Shaping a nanobody against a transcriptional regulator

A binder that covers a mixed protein surface has to bury greasy side chains while compensating nearby charged groups for the water they lose. This target, a transcriptional regulator or possibly one domain of it, poses that problem across strands and loops where acidic, basic and hydrophobic residues lie close together.

The target sequence is: MTIHTYTDLPLVDRAAFELACARHGFAPMQFDIRGEADPNDPEHGDMLIVRRGAWAQAYRIDARGQWLRQFEVDLNGRFFRQAPHA

The starting binder is a nanobody of 122 residues: QVQLVESGGGLVQPGGSLRLSCAASGFTISDYLMTWVRQAPGKGPEWIADIFRDSVSYRDDSTKGRFTISRDNAKNTLYLQMTSLKPEDTALYYCTALDVKGLTGGSPKYYRGPGTQVTVSS

Predicted complex (target, then binder):
């Protein structure tokens, strides 16, 4: 089953995503999440593209939720902190 | 050396058409998530469309109806075909590239070009 949209994610992953956003001062609604085939394993692997405005990041989906750890690294850093003015 | 260079902008009348190009060097664009973004004066950046392999996505149905993203892998070039242009399409248009294969902890590999100006005016 390919994950296409946010609601296709397991409930535990959605809850953890929303908590991570809150910890770093982001609203979950600021992000668009979609699934794509993993380019390294297009027949079996999935990845998520997570977009906030002009910025998008990709994460490999796994059964252990490791993508959420990488997502939180990006939230803690400056990757998603784009400003309307430079 | 990774580089993105946009071209094809200019002054065009309402209803006109333009094709923007984003020439990439130092990496293979088919391995990257390629995105067109625009920024109008006094507004934040607005993504328009992206392409990854055979997958294309647009910001909304209105954008899909007038704009088409595509790429030519042999030329390593991304395109944005724009039609039925309106004054509200006036903006700086630029492309971005995200490496989706080599994600590691720390800073992601994300590239952007300097942009090409599109001005739609009578």
């Amino acid at each position: 089953m390919t994950i296409h949209t946010y609601t296709d994610l397991p409930l535990v992953d959605r809850a953890a995503f929303e908590l991570a956003c809150a910890r770093h001062g982001f609203a979950p609604m600021q992000f668009d999440i979609r699934g794509e085939a993993d380019p390294n394993d297009p027949e079996h692997g999935d990845m998520l593209i997570v977009r906030r405005g002009a910025w998008a990041q990709a994460y490999r989906i796994d059964a252990r939720g490791q993508w959420l750890r990488q997502f939180e690294v990006d939230l803690n850093g400056r990757f998603f902190r784009q400003a309307p003015h430079a | 050396q990774v580089q993105l260079v946009e071209s094809g902008g200019g002054l065009v009348q309402p209803g006109g058409s333009l094709r923007l190009s984003c020439a990439a060097s130092g990496f293979t664009i088919s391995d990257y998530l390629m995105t067109w973004v625009r920024q109008a004066p006094g507004k934040g950046p607005e993504w328009i469309a992206d392409i990854f392999r055979d997958s294309v996505s647009y910001r909304d149905d209105s954008t899909k109806g007038r704009f088409t993203i595509s790429r030519d892998n042999a030329k390593n070039t991304l395109y944005l075909q724009m039609t039925s242009l309106k004054p509200e399409d006036t903006a700086l248009y630029y492309c971005t590239a995200l490496d989706v294969k080599g994600l590691t902890g720390g800073s992601p590999k994300y590239y952007r070009g300097p942009g090409t100006q599109v001005t739609v005016s009578s």

All structures and effects on binding described here are computed, not measured in a laboratory. Numbering is sequential along each chain and follows no antibody scheme. Each round makes one or more replacements in the current lead, the best design so far, whose three binding loops are called CDR1, CDR2 and CDR3.

The first variant, D50L, has lower predicted affinity than the starting design. The binder's Asp50, in CDR2, forms salt bridges with target Arg34 and Arg51. Leucine is similar in size but offers these arginines no negative charge, which probably explains why no reliable bound arrangement emerges.

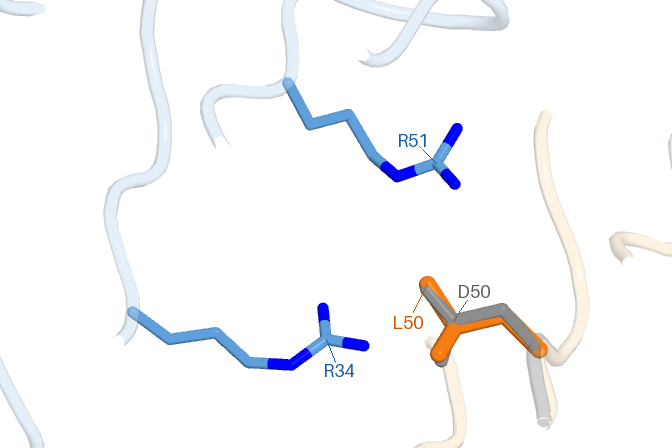
D50L is laid onto the earlier pose, with the old side chain gray, the new one orange, and target Arg34 and Arg51 blue. Dashes in these pictures mark polar contacts in a single prediction; the description keeps to bonds found in a majority of the models.

For S57D, the predicted outcome is a loss of affinity. The binder's Ser57, also in CDR2, only grazes target Arg34. An aspartate might be expected to pair with that arginine, yet the variant cannot be placed with confidence. Repulsion from the target's nearby Glu36 is one possible reason.

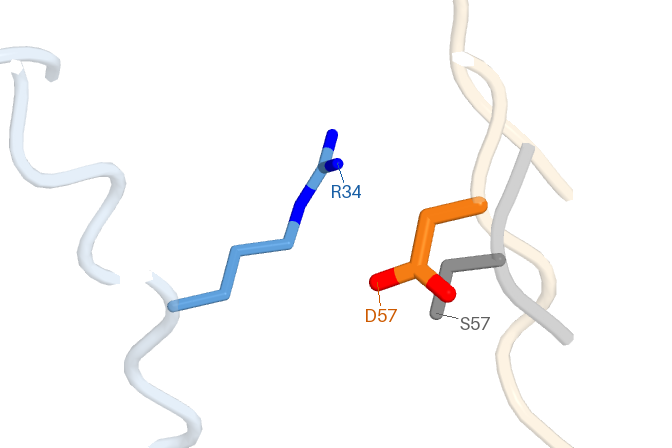
S57D is shown beside target Arg34.

As a result of F52D, modelled affinity decreases. Phe52 in the binder's CDR2 rests against target Pro39 and Met47, and with aspartate there the complex becomes uncertain. Neither nonpolar partner can replace the water around a carboxylate, so the charge is probably costly to bury.

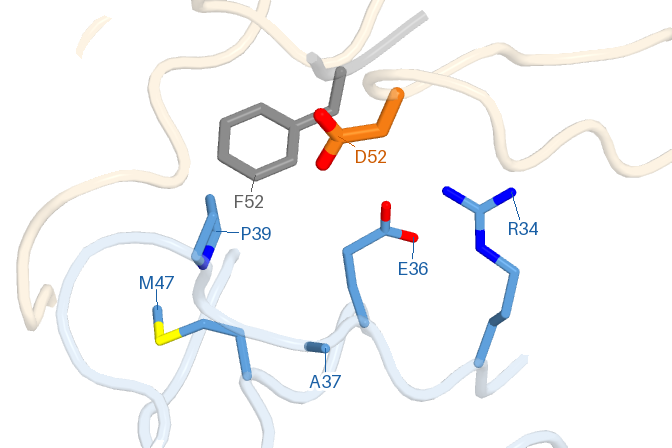
F52D is shown with target Arg34, Glu36, Ala37, Pro39 and Met47.

The D50R/L98V variant is predicted to associate less readily than the current lead, still the starting design. Arginine at binder position 50 would face target Arg34 and Arg51 with like charge, while valine shortens the CDR3 side chain that lies against target Gln57. No dependable pose results. Repulsion is plausible, but this round cannot divide the blame.

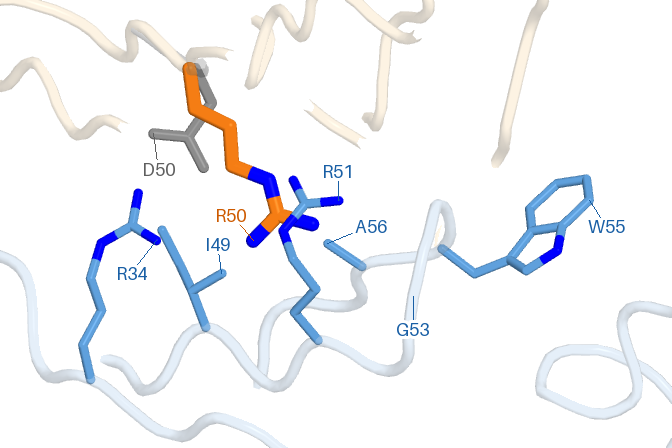
D50R is laid onto the earlier pose near target Arg34, Ile49 and Arg51.

Variant S57N/Y110R has higher predicted affinity than the current lead. The binder's neutral Asn57 lies against target Arg34 and hydrogen bonds to Glu36, which suits an amide placed between opposite charges. In CDR3, Arg110 keeps the tyrosine's packing against target Trp55 and Phe79, but exchanges a hydrogen bond to the Ala54 backbone for bonds to the Phe79 backbone and to Gln82. Binder Thr35 also gains packing against target Arg51. Neither replacement can be credited alone, and both are carried forward.

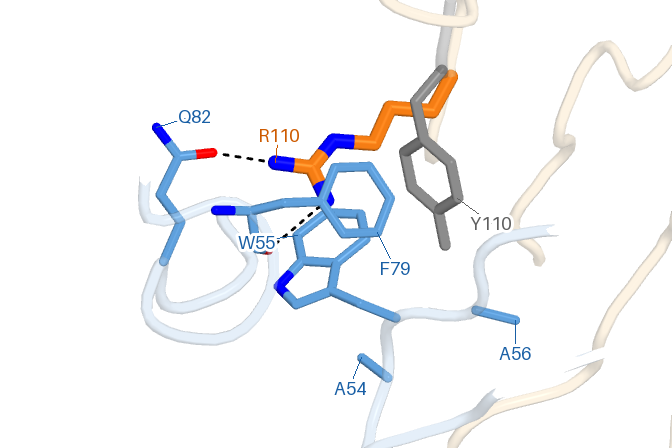
Y110R is shown with target Ala54, Trp55, Phe79 and Gln82.

For L103D, the prediction is essentially no change in affinity. Leu103 in the binder's CDR3 touches target Met47, Ala58, Tyr59 and Arg60. Aspartate holds no lasting contact, and binder Phe52 also loses Met47. The contacts do not explain why this costs so little. The current lead keeps leucine.

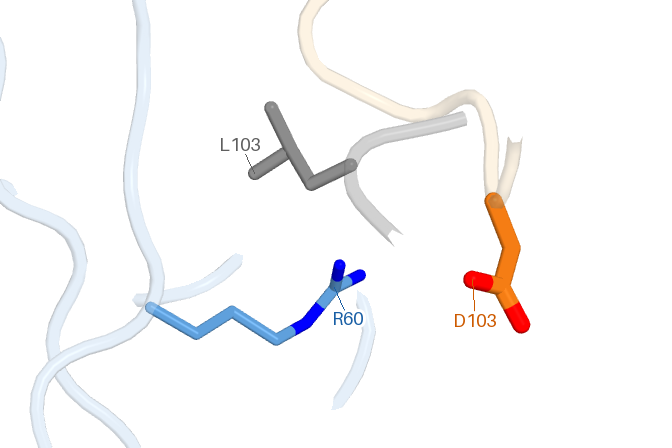
L103D is shown near target Arg60, with the old binder laid onto the new pose.

With D50A/S55G, expected affinity falls sharply. Alanine cannot form the salt bridges to target Arg34 and Arg51, and glycine lacks the hydroxyl of binder Ser55, a residue that hydrogen bonds to target Glu36. The variant has no convincing pose, and either CDR2 replacement could contribute.

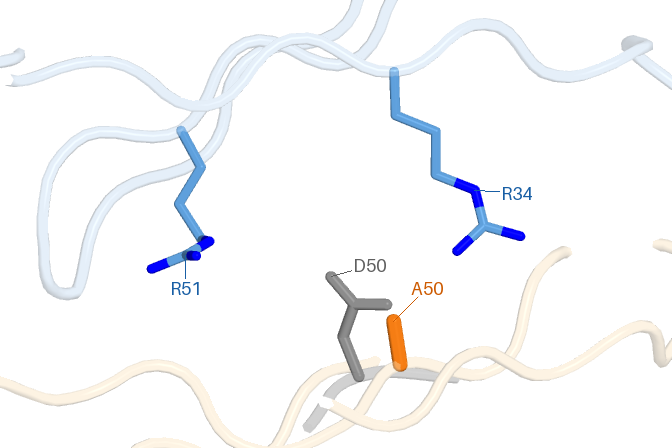
D50A is shown with target Arg34 and Arg51.

The L103Q variant is predicted to associate far less readily than the current lead, and its placement is uncertain. A polar amide replaces the leucine that covers target Met47 and Ala58 through Arg60. Lost hydrophobic packing is a tempting explanation, but aspartate gives up that packing without a clear penalty, so the result remains unexplained.

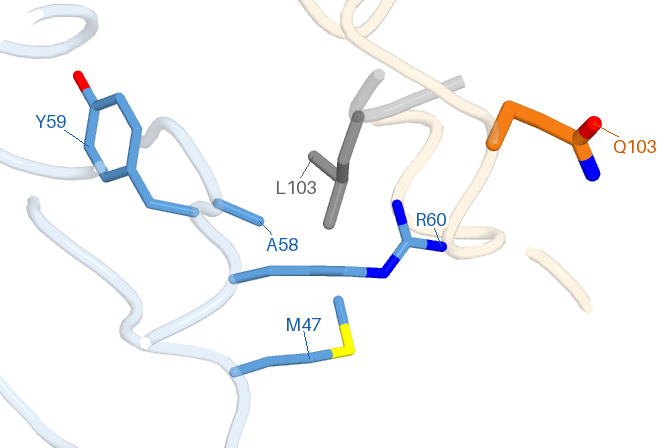
L103Q is laid onto the earlier pose beside target Met47, Ala58, Tyr59 and Arg60.

Variant R53F shows higher computed affinity than the current lead. Both side chains at this CDR2 position rest on target Pro39, so the difference may lie in the quality of the contact. An aromatic face fits well against a proline ring and sheds water more easily than arginine does. Phe53 is carried forward.

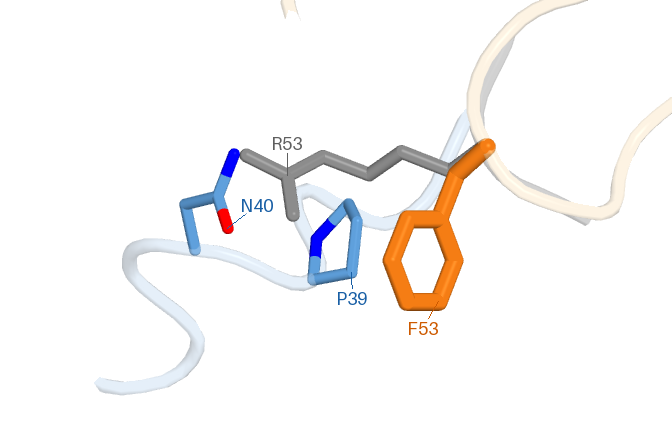
R53F is shown with target Pro39 and Asn40.

For F53L/L103E, a loss of affinity is predicted. The binder's Leu53 only brushes target Ala37 and Pro39, where phenylalanine packs against the proline. Glu103 gives up leucine's contacts with target Met47 and Ala58, and binder Phe52 loses Met47 too. Packing thins in both loops, so the cost cannot be assigned to either replacement.

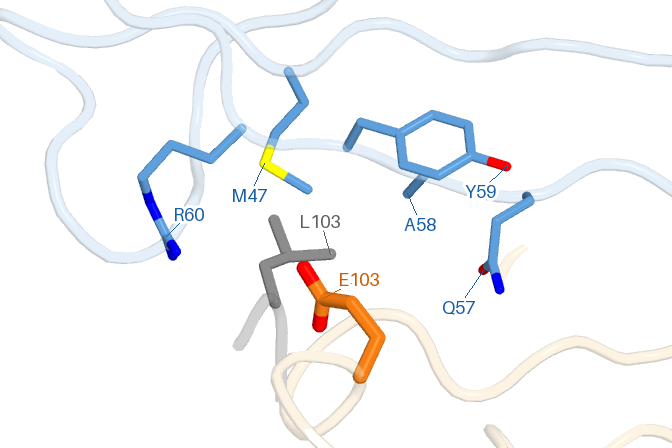
L103E is shown with target Met47 and Gln57 through Arg60.

As a result of R110W, predicted affinity decreases. The binder's tryptophan still meets target Trp55 and Phe79 and adds Ala56, but its backbone hydrogen bond goes to Ala56 instead of Phe79. Binder Thr96 also loses contact with Trp55. Arginine's flexible stem and polar tip may fit this region better than a rigid ring system, and Arg110 stays.

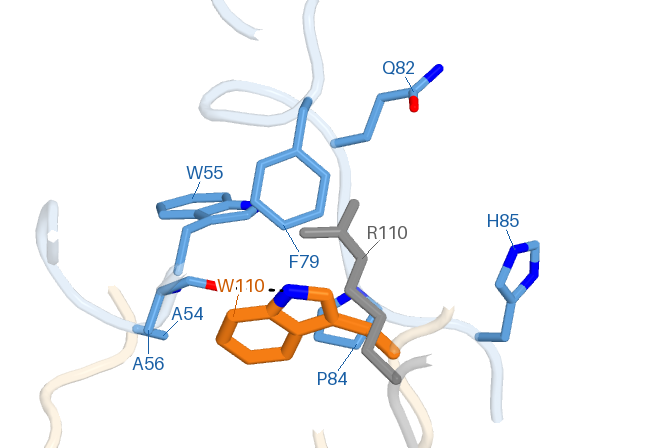
R110W is shown with target Trp55, Ala56, Phe79 and their neighbors.

The F52V variant is predicted to associate more readily than the current lead. Valine leaves target Pro39 and Met47 and sits against Glu36, while the binder's neighboring Phe53 gains Glu36 and Ala37. A smaller nonpolar residue may give that ring room to settle, without the charge that aspartate brings. Elsewhere, binder Pro45 gains target Trp55, while binder Thr35, Tyr94 and Thr96 lose packing against target Arg51, Pro84 and Trp55, respectively. Val52 joins Phe53, Asn57 and Arg110 in the current lead.

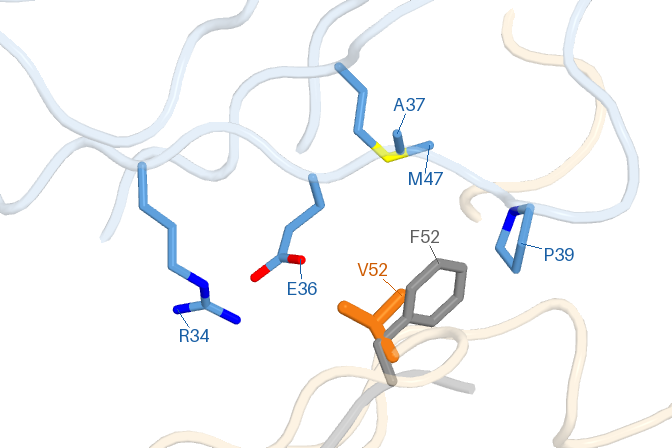
F52V is shown with target Glu36, Ala37, Pro39 and Met47.

Variant F53R/S107N has much lower predicted affinity. The binder's Phe53 now spans target Glu36 through Pro39 as well as Met47, whereas arginine reaches only Pro39. In CDR3, Asn107 loses the serine's hydrogen bond to target Asp74. The nanobody shifts, and its Pro45, Leu98 and Leu103 part from target Trp55, Ala58 and Met47, respectively. This agrees with the earlier preference for phenylalanine, though both replacements may matter.

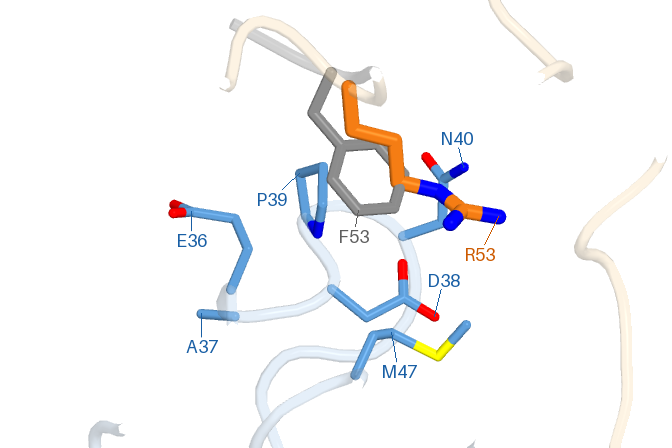
F53R is shown with target Glu36 through Asn40 and Met47.

For F53K, the predicted outcome is a large loss of affinity. Lysine might seem a good partner for target Glu36 and Asp38, but no trustworthy pose is found. The likely lesson is that this stretch, despite its acids, offers a packing surface that a flat ring covers better than a flexible charged chain.

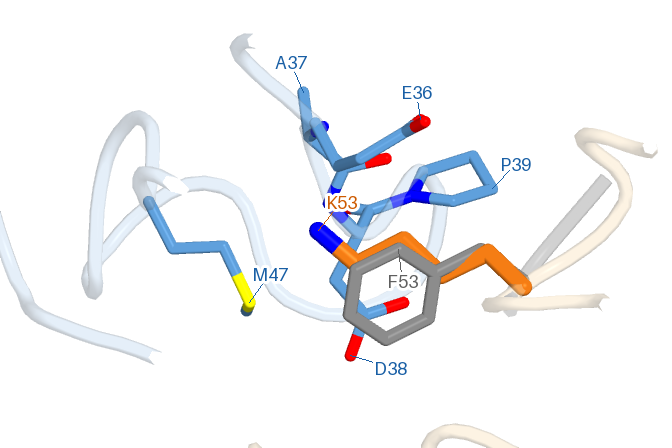
F53K is laid onto the earlier pose beside target Glu36 through Pro39 and Met47.

With D50Y, modelled affinity drops steeply. The binder's tyrosine lies against target Arg34, Glu36 and Ile49 and hydrogen bonds to Glu36, but the salt bridges are gone and the nanobody moves. Binder Trp47 gains contact with Arg34, Asn57 trades packing against that arginine for a hydrogen bond, and Phe53 loses Glu36. The new contacts apparently cannot make up for the missing charge pairing.

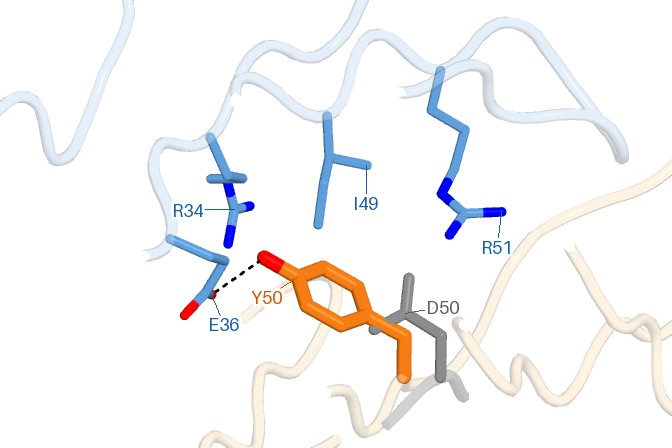
D50Y is shown with target Arg34, Glu36, Ile49 and Arg51.

The L33Y variant is expected to associate less readily than the current lead. In CDR1, tyrosine keeps leucine's contact with target Ile49 and adds Ala56. However, target Arg51 loses its hydrogen bond with binder Thr35 and its salt bridge with Asp50, and binder Asn57 no longer bonds to target Glu36. The larger ring seems to disturb the adjacent polar network.

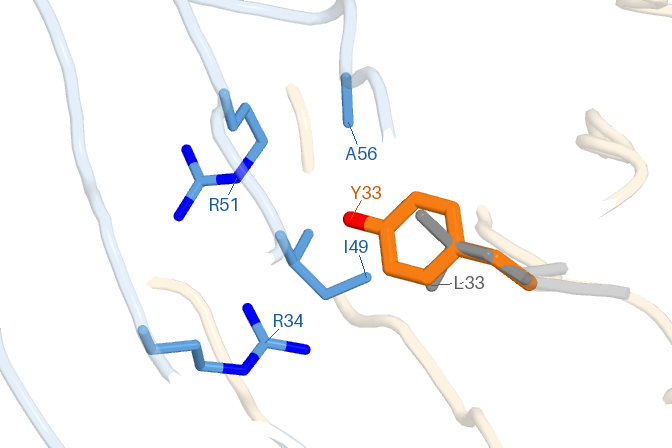
L33Y is shown with target Arg34, Ile49, Arg51 and Ala56.

Variant D50Q/P108Q has lower computed affinity than the current lead. The binder's Gln50 hydrogen bonds to target Arg51 but cannot form salt bridges, and Gln108 in CDR3 hydrogen bonds to target Gln57 where proline packs. As the pose changes, binder Thr35, Thr96 and Thr104 gain packing while Pro45, Leu98 and Leu103 lose some. The missing charge fits the other results at position 50, although its effect is not isolated here.

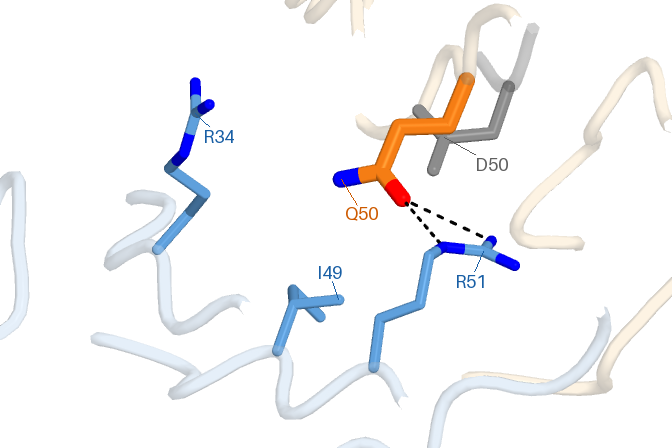
D50Q is shown with target Arg34, Ile49 and Arg51.

For F53D, the prediction is a loss of affinity. Aspartate finds no stable partner on the patch that phenylalanine covers, perhaps because it is small and repelled by target Glu36 and Asp38. Binder Val100 and Lys101 pick up target Pro39, and the Lys101 backbone bonds to Asn40, but binder Leu98 and Ser107 lose target Ala58 and Asp74, respectively. Phe53 stays.

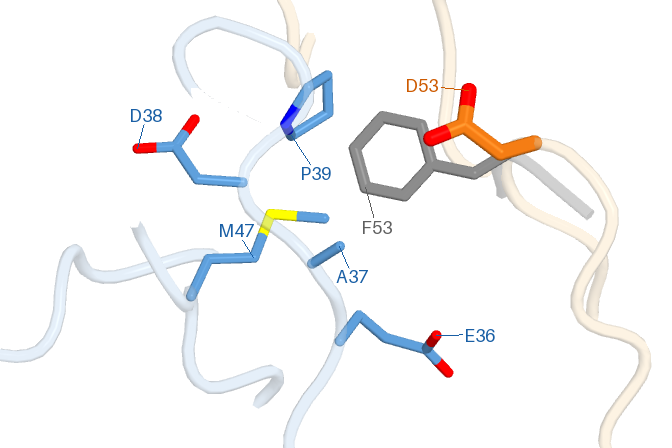
F53D is shown with target Glu36 through Pro39 and Met47.

The best design overall is F52V/R53F/S57N/Y110R. It is predicted to bind far better than the starting nanobody, with moderate confidence in its modelled interface.

Its sequence is: QVQLVESGGGLVQPGGSLRLSCAASGFTISDYLMTWVRQAPGKGPEWIADIVFDSVNYRDDSTKGRFTISRDNAKNTLYLQMTSLKPEDTALYYCTALDVKGLTGGSPKRYRGPGTQVTVSS

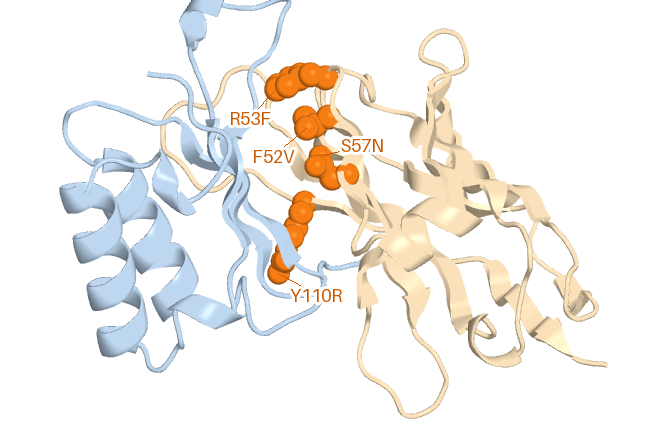
The final complex shows the target in pale blue and the binder in pale orange, with side chains that differ from the start as orange spheres.

The predictions favor a binder with aspartate at position 50, facing target Arg34 and Arg51, since every variant that replaces it fares worse. Around it sit neutral hydrogen-bonding residues, with binder Thr35 meeting target Arg51, and Ser55 and Asn57 meeting target Glu36. They also favor phenylalanine at binder position 53, spread over target Glu36 through Pro39 and Met47, with a compact valine beside it at 52. At binder position 110, arginine is preferred to tryptophan, combining packing and hydrogen bonding along the target loop around Phe79. Leucines at binder positions 33, 98 and 103 cover the target's strands, though the evidence at 103 is mixed.

The predicted liabilities in the binder are a charged residue at 53, aspartate at 52 or 57, glutamine at 103, and bulky aromatic replacements at 33 or 50, which add contacts of their own while disrupting the pairing with the target's arginines.